# Substitutions at an antibody interface with Rpo11

The target is DNA-directed RNA polymerase subunit Rpo11: MKISNFMEISVVKKDDKTLLLEFKDESFTLTNVLREFLFKDENVLEAADFQEHPLLENPKLWVKVEKGSPITALKKAARNALKEVEQLKKEVEKTLG

The starting binder is an antibody Fv: VH: QVQLKQSDAELVKPGASVKISCKASGYYQFNGATHWVKQKPEQGLDWIGYIVDAKGKIKYNEKFKDKVTLTADKSSSTASMHLNSLTSEDSAVYFCKRQIGFLYYWGQGTTLTVSS VL: DILMTQSHKFMSTSVGDRVSITCKASQDVSKSLAWYQQKPGRSPKVLIYSASNRQTGVPDRFTGSGSGTDFTLTISNVQSEDLTDYFCQQSQETPLTFGVGTKLELK

In silico complex, binder last:
């Protein structure tokens, strides 16, 4: 049973080197963060987050890699984003405590 | 809609340098690669390279590595291509291109003429 | 570098005909192939992406097919506005490379 307010990710298009995802019920914040970390990956040729019709469409995230799998690149980006949030949490605790 | 607007046509002398710019505008955030392509009259297209940002990923086609320097300014959404030591072989139309998902955006082209 | 070969520089056809333009890659590019149309003095316009997917706004008379090394752009019921240049481009690996183009002319 699915809870209606839970974030949902769907695959719009996938091939060997490309991945286009739709993030349902999500703001540009998550896709923007993921895009930032994707660009730190030397294997990522293209990454973008976009919304063509801002009132009618969910945010989308596009990834194209030169080698390997775009899914691997995305998982790596998500792990690195998590590390950054964990580090922020530690700094907040240390500084404001 | 995303639009790519390139700088005006250039007429330059051999040995000079030139900068061709490509400015993105639109209604959404785009932080992807800007590709550059050369087209000589009645010839095919040559891929020059891409740039993501000034400190980010840059890739050159080896045949243009010593001719071209790509730069980007995120604050103005502008990518630029610098061509050095110009010769008549550099006379061409130069395009910038960005791809977002399955949407393709091309600049209008910038004609470079190197006069002898 | 992956060489993209379009075997015919020129092809003659008549309005209403079916024509097929071919493109061959020197090595496997899977489905990472696009077909472009370019009219004189204009920017390239993508017709087909990922070998067989028609871009939004492209008439259904344009069909892409193939995978690996052999690709075809088919134009059914050719219209007068279709008499222009067509290029393939692989995006499997850098440097990105283009076919030299095929010019479709009136017979």
């Amino acid at each position: 049973m699915k809870i209606s307010n839970f974030m949902e990710i769907s695959v719009v298009k996938k091939d060997d080197k490309t991945l286009l995802l739709e993030f349902k019920d999500e703001s540009f914040t998550l896709t923007n963060v993921l895009r930032e970390f994707l660009f730190k990956d030397e294997n990522v040729l293209e990454a973008a987050d976009f919304q063509e019709h801002p009132l009618l469409e969910n945010p989308k995230l596009w990834v194209k890699v030169e080698k390997g799998s775009p899914i691997t690149a995305l998982k790596k980006a998500a792990r690195n984003a998590l590390k950054e949030v964990e580090q922020l949490k530690k700094e907040v605790e240390k500084t404001l405590g | 809609q995303v639009q790519l607007k390139q700088s005006d046509a250039e007429l330059v002398k051999p040995g000079a340098s030139v900068k061709i710019s490509c400015k993105a505008s639109g209604y959404y955030q785009f932080n992807g690669a800007t590709h550059w392509v050369k087209q000589k009259p009645e010839q095919g297209l040559d891929w020059i390279g891409y740039i993501v940002d000034a400190k980010g990923k840059i890739k050159y086609n080896e045949k243009f590595k010593d001719k071209v320097t790509l730069t980007a300014d995120k604050s103005s959404s502008t990518a630029s291509m610098h061509l050095n030591s110009l010769t008549s072989e550099d006379s061409a139309v130069y395009f910038c291109k960005r791809q977002i998902g399955f949407l393709y955006y091309w600049g209008q082209g910038t004609t470079l003429t190197v006069s002898s | 570098d992956i060489l993209m070969t379009q075997s015919h520089k020129f092809m003659s056809t008549s309005v209403g005909d079916r024509v097929s333009i071919t493109c061959k890659a020197s090595q496997d590019v899977s489905k990472s192939l696009a077909w472009y149309q370019q009219k004189p003095g204009r920017s390239p316009k993508v017709l087909i992406y990922s070998a067989s997917n028609r871009q939004t706004g492209v008439p259904d008379r344009f069909t892409g097919s193939g995978s690996g090394t052999d690709f075809t752009l088919t134009i059914s019921n050719v219209q007068s506005e279709d008499l222009t240049d067509y290029f393939c481009q692989q995006s499997q690996e850098t440097p990105l490379t283009f076919g030299v183009g095929t010019k479709l002319e009136l017979k």

Numbering is sequential along each chain. Antibody residues are marked heavy or light, and unmarked residues belong to the target.

The site spans helix residues, including Phe39, and strands bearing Leu20, Leu45, Phe50 and Trp62, with charged side chains nearby. The starting antibody engages it through all three heavy-chain complementarity-determining regions (CDRs). Every structure and outcome here comes from computation, with no experimental measurement.

## 1. Heavy G32L/A54L

Predicted binding is stronger, and this variant becomes the current lead. In CDR-H1, heavy Leu32 packs against Glu46, where glycine only grazes Phe39. In CDR-H2, heavy Leu54 reaches Phe39 from a previously idle position. Added nonpolar surface probably helps, though either leucine could be responsible.

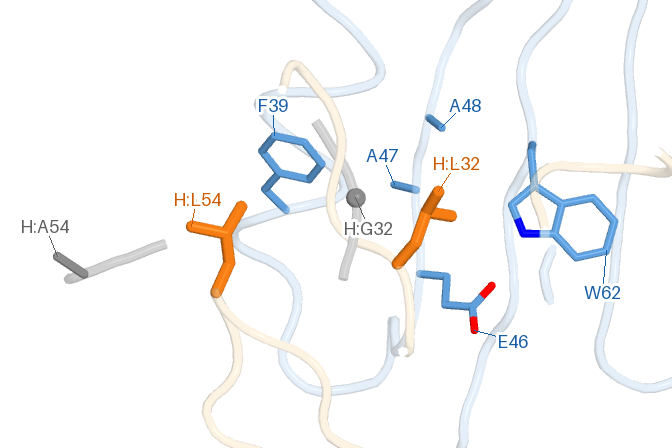
Heavy G32L/A54L is shown near Phe39 and Glu46, with old side chains gray, new ones orange and target residues blue. In every panel, a dashed line is a polar contact in that particular model; some don't hold up in repeat predictions, and the text doesn't count them.

## 2. Heavy I100A/F102Y

This CDR-H3 pair leaves predicted binding about the same, so the lead stands. Heavy Ala100 retains Phe50 and adds Trp62, while heavy Tyr102 retains Leu20 and exchanges Lys13 for Val12.

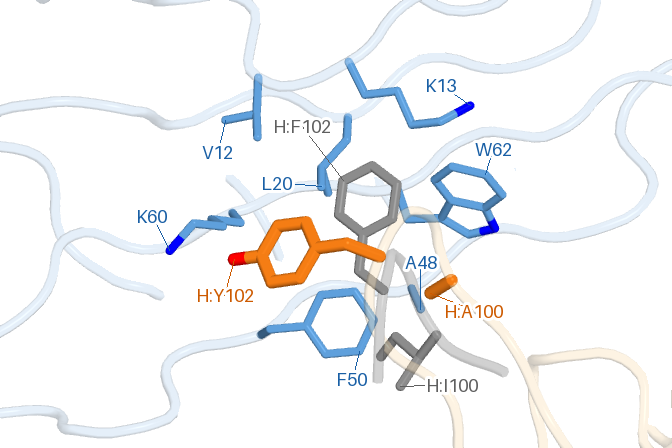
Heavy I100A/F102Y is shown with Val12, Leu20, Phe50 and Trp62.

## 3. Heavy N31Y and light S30K

Predicted binding strengthens, and both substitutions are carried forward. Heavy Tyr31 loses asparagine's hydrogen bond to the Leu45 backbone but preserves the Phe39 contact and backbone pairing with Ala47. It also packs against Arg35 and Glu36, hydrogen bonding to the latter. In CDR-L1, light Lys30 replaces an unengaged serine and forms a salt bridge with Asp16. Both broader packing and complementary charge may contribute.

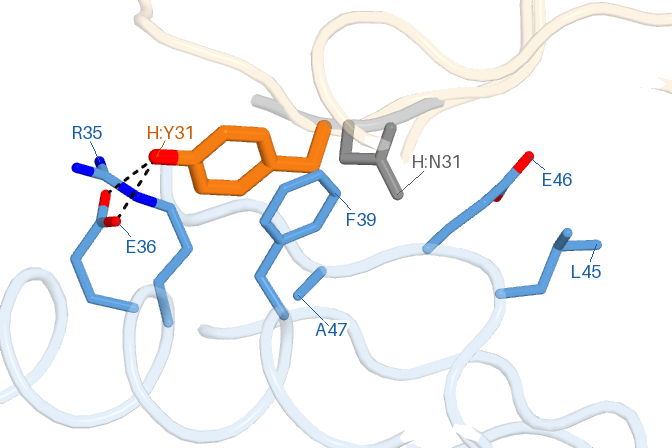
Heavy N31Y is shown with Arg35, Glu36, Phe39 and Ala47.

## 4. Heavy Y28T/Q29F

Predicted binding is essentially unchanged, and neither substitution is kept. Heavy Tyr28 and heavy Gln29 only brush Asp49, the latter also Arg35, and their replacements make no lasting contact. Little appears to be lost.

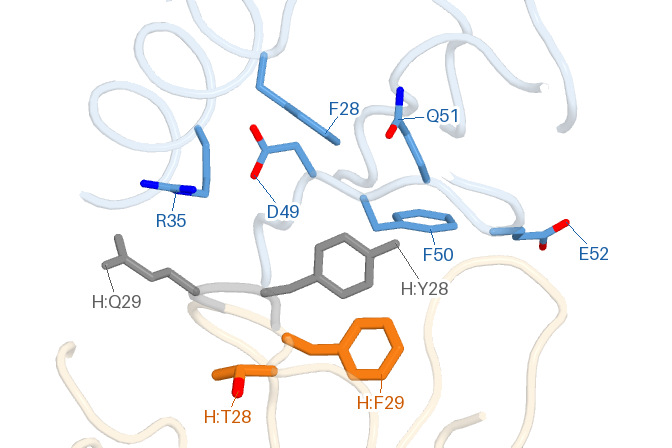
Heavy Y28T/Q29F is shown near Arg35 and Asp49.

## 5. Heavy F102I and light Y49Q/S50Q

The variant roughly matches the current lead in predicted binding and is set aside. Heavy Ile102 loosens the packing on Leu20, while light Gln49, in the framework, gains a hydrogen bond to Lys13. Light Gln50 remains peripheral. Gain and loss may cancel.

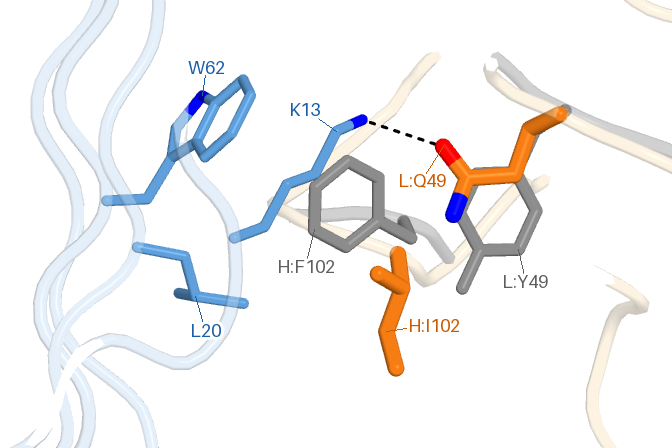
Heavy F102I and light Y49Q are shown with Lys13, Leu20 and Trp62.

## 6. Heavy Y28P/Y31F

No clear change in predicted binding follows, and the lead is retained. Heavy Pro28 drops a marginal contact. Lacking the hydroxyl, heavy Phe31 loses the Glu36 hydrogen bond but lies against Phe39 and Val44 through Ala47, which may compensate.

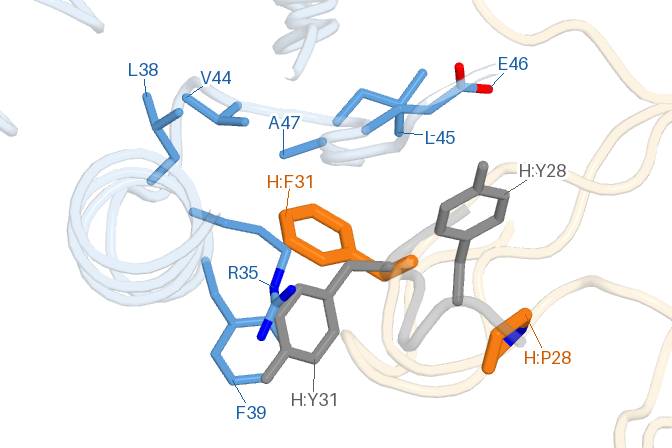
Heavy Y28P/Y31F is shown with Phe39, Val44 and Ala47.

## 7. Heavy L32H/I100W

Predicted binding is much weaker, and the pair is discarded. Heavy His32 keeps Glu46 but loses Ala48, whereas heavy Trp100 adds Trp62 to its existing partners. Elsewhere, packing on Glu52 and Glu66 disappears. Histidine may be too polar here, or the bulky indole may displace neighbouring loops.

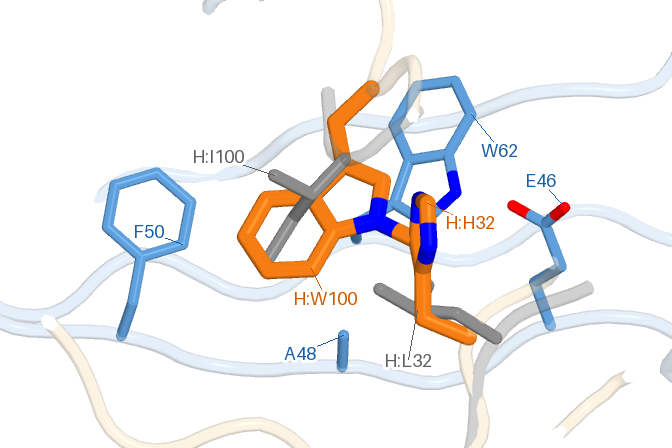
Heavy L32H/I100W is shown with Glu46, Ala48, Phe50 and Trp62.

## 8. Heavy G101L/F102K

These substitutions weaken predicted binding and are not kept. Heavy Leu101 reaches Lys13, but heavy Lys102 gives up phenylalanine's packing on Leu20 and only skims Glu52. Uncovering the hydrophobic Leu20 is a plausible cost.

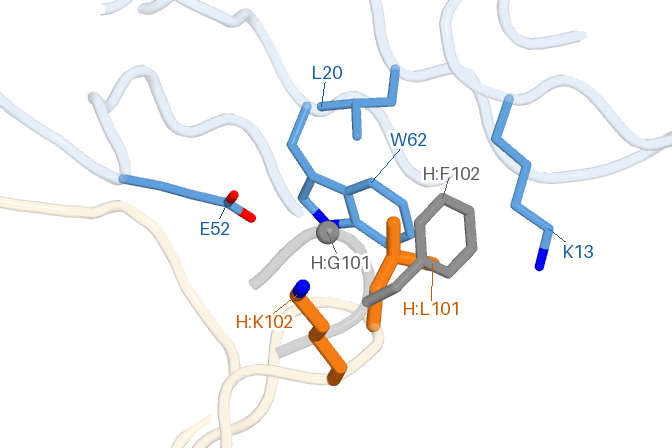
Heavy G101L/F102K is shown with Lys13, Leu20 and Glu52.

## 9. Heavy A33K/K57R/L103Y

The result is far weaker predicted binding, so the lead stands. Heavy Ala33, whose backbone hydrogen bonds to Glu46, becomes a lysine close to the like-charged Lys64. Heavy Arg57 loses the Glu66 salt bridge, and CDR-H2 packing on Leu45 recedes. Heavy Tyr103 preserves leucine's partners, so repulsion and the lost bridge seem the likelier causes.

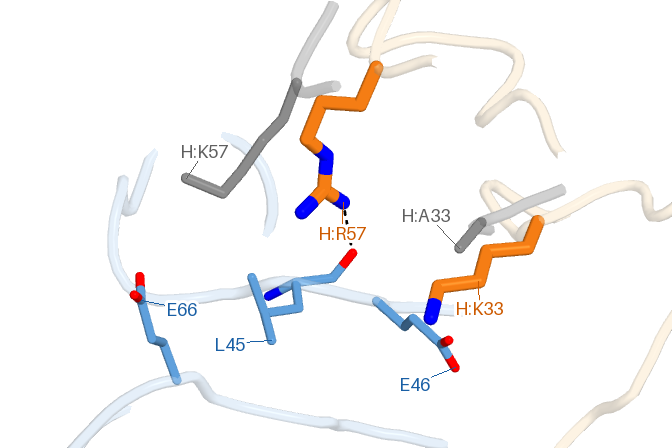
Heavy A33K/K57R is shown with Leu45, Glu46 and Glu66.

## 10. Heavy Y28F/L32F

Binding is predicted to be weaker, and the variant is dropped. Heavy Phe32 retains Ala48 but loses Glu46, while heavy Phe28 makes no stable contact. Since heavy position 28 tolerates other replacements, a poorer fit at heavy position 32 is the more likely explanation.

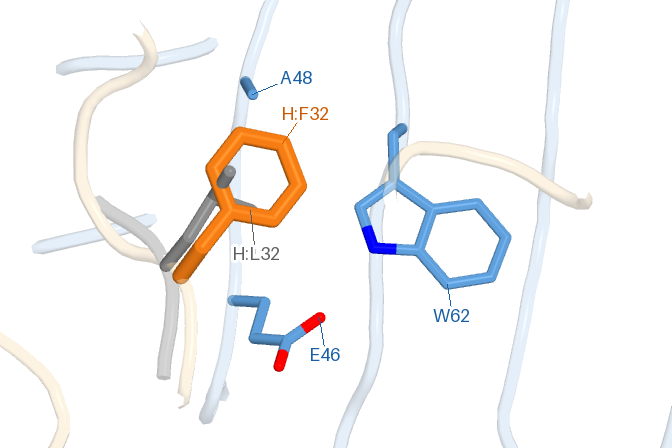
Heavy L32F is shown with Glu46, Ala48 and Trp62.

## 11. Heavy Q29F/G101A/F102L

Predicted binding holds level, leaving the lead in place. Heavy Ala101 packs against Leu20, Phe50 and Trp62, where glycine makes little contact, perhaps offsetting the shift of heavy Leu102 from Leu20 to Lys13. Heavy Phe29 again finds no partner.

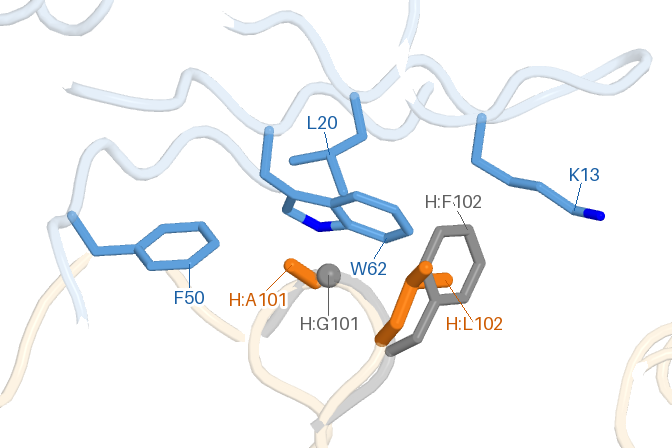
Heavy G101A/F102L is shown with Lys13, Leu20, Phe50 and Trp62.

## 12. Heavy F30L/Y31F

Weaker predicted binding rules this pair out. Heavy Leu30 fails to reproduce phenylalanine's packing on Ala48 and Phe50, and heavy Phe31 loses Arg35 and Glu36. Heavy Y31F is tolerated in variant 6, which points toward heavy Leu30, although the ring also packs less widely here.

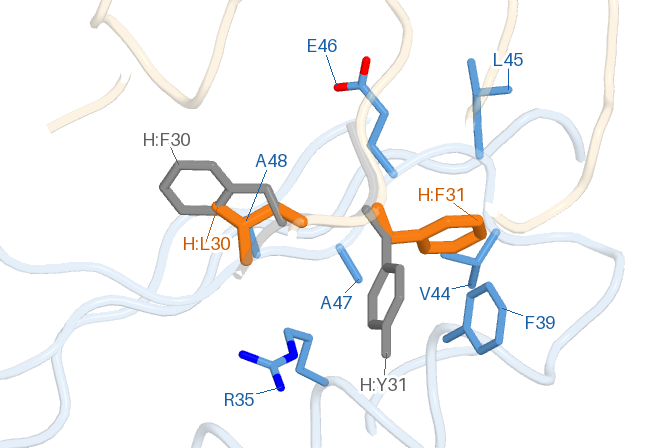
Heavy F30L/Y31F is shown with Arg35, Phe39, Ala47 and Ala48.

## 13. Heavy F30G/L103K

Predicted binding is stronger, making this the current lead. Heavy Lys103 trades packing on Phe50 and Glu52 for a salt bridge with Glu52. Heavy Gly30 surrenders the aromatic contacts, but neighbouring heavy Gln29 now hydrogen bonds to Arg35 and pairs backbones with Asp49. Glycine's flexibility may permit this arrangement, though its effect cannot be separated from the new charge pair.

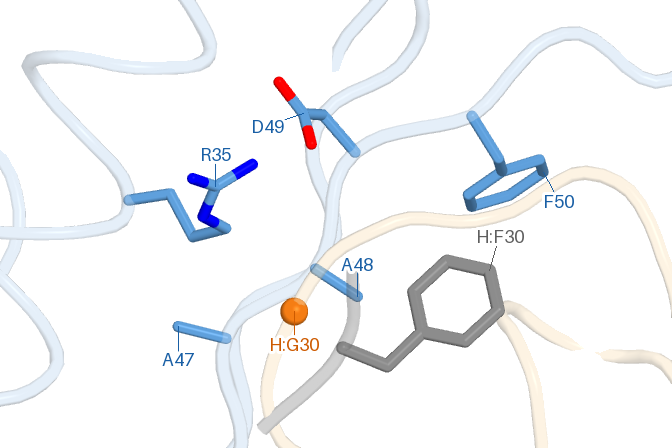
Heavy F30G is shown with Arg35, Ala48, Asp49 and Phe50.

## 14. Heavy V52M/G101W

Predicted binding weakens sharply, and neither substitution is retained. Heavy Met52 meets Phe39 and Leu45 just as valine does. Heavy Trp101 lies against Ala48, Phe50 and Trp62, while heavy Ile100 loses Phe50, suggesting that a large ring in place of glycine crowds its neighbour.

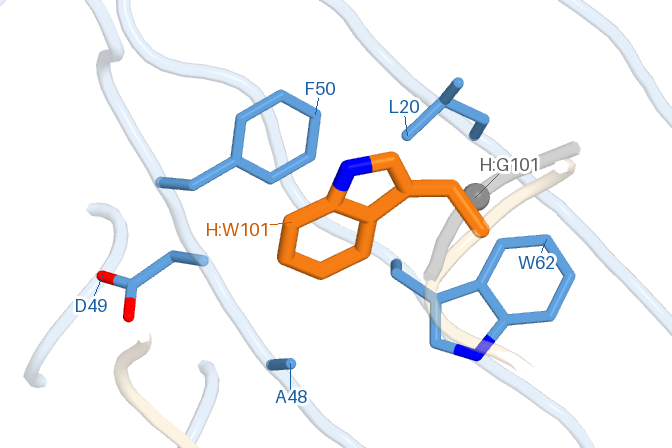
Heavy G101W is shown with Ala48, Phe50 and Trp62.

## 15. Heavy G30R/Y31F and light S50G

This variant is predicted to bind much more weakly and is discarded. Heavy Arg30 hardly engages the target, heavy Phe31 loses the Glu36 hydrogen bond, and heavy Gln29 loses its bonds to Arg35 and Asp49. Light position 50 is unengaged before and after. Replacing heavy Gly30 may undo the CDR-H1 arrangement.

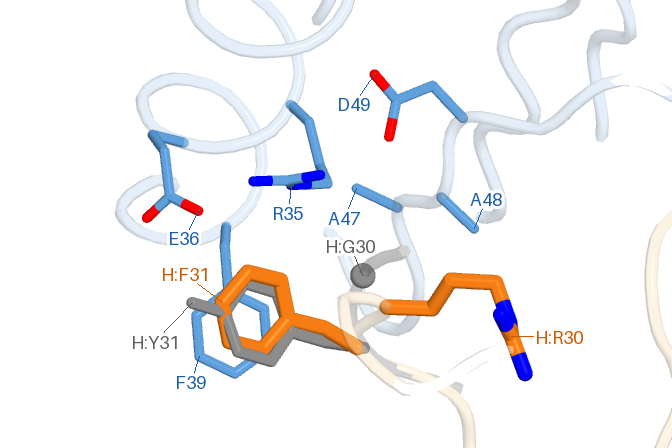
Heavy G30R/Y31F is shown with Arg35, Glu36, Phe39 and Asp49.

## 16. Heavy I100L and light S32F/N53D

Together these give stronger predicted binding, and all are kept. Heavy Leu100 retains Phe50 and adds Trp62. From previously idle positions, light Phe32 packs along Asp15, Asp16 and Lys17, and light Asp53 in CDR-L2 forms a salt bridge with Lys13. The wider light-chain footprint plausibly helps, but no substitution is tested alone.

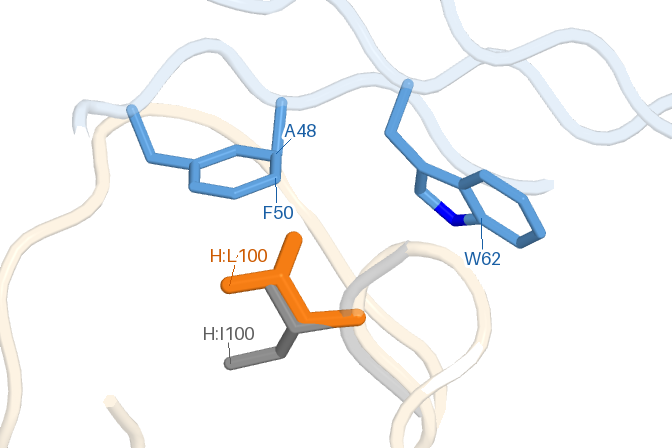
Heavy I100L is shown with Ala48, Phe50 and Trp62.

## The resulting design and the preferences of the site

Variant 16 is the best overall, with far stronger predicted binding than the start. It carries heavy F30G/N31Y/G32L/A54L/I100L/L103K and light S30K/S32F/N53D.

Its sequence is: VH: QVQLKQSDAELVKPGASVKISCKASGYYQGYLATHWVKQKPEQGLDWIGYIVDLKGKIKYNEKFKDKVTLTADKSSSTASMHLNSLTSEDSAVYFCKRQLGFKYYWGQGTTLTVSS VL: DILMTQSHKFMSTSVGDRVSITCKASQDVKKFLAWYQQKPGRSPKVLIYSASDRQTGVPDRFTGSGSGTDFTLTISNVQSEDLTDYFCQQSQETPLTFGVGTKLELK

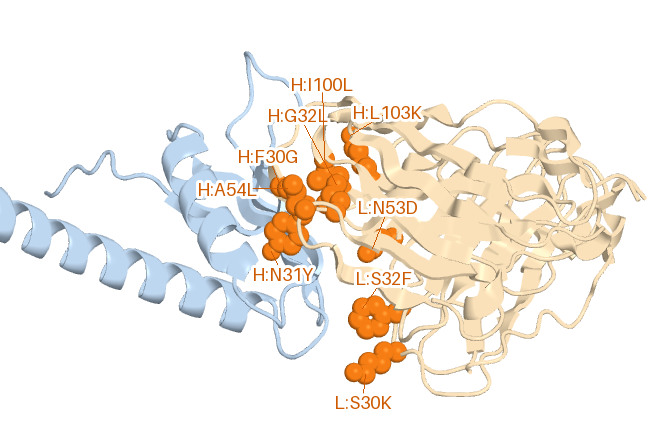
The whole final complex is shown with the target pale blue, the binder pale orange and side chains that differ from the start as orange spheres.

Because the substitutions come in groups, preferences at single positions remain inferences. The predictions favor moderately sized hydrophobic side chains over the strands: leucine at heavy 32 against Glu46, leucine at heavy 100 against Phe50 and Trp62, and an uncharged, largely nonpolar residue at heavy 102 near Leu20. An aromatic ring at heavy 31 covers Phe39, while heavy Tyr50 and heavy Val52 cover Leu45. Glycine at heavy 30 appears to suit the backbone pairing of CDR-H1 with the target.

Around this core, the predictions favor complementary charges: heavy Lys57 with Glu66, heavy Lys103 with Glu52, light Lys30 with Asp16 and light Asp53 with Lys13, alongside a ring at light 32. They disfavor variants with large side chains at heavy 101, tryptophan at heavy 100, rings at heavy 32, leucine or arginine at heavy 30, lysine at heavy 102, or a positive charge at heavy 33 beside Lys64.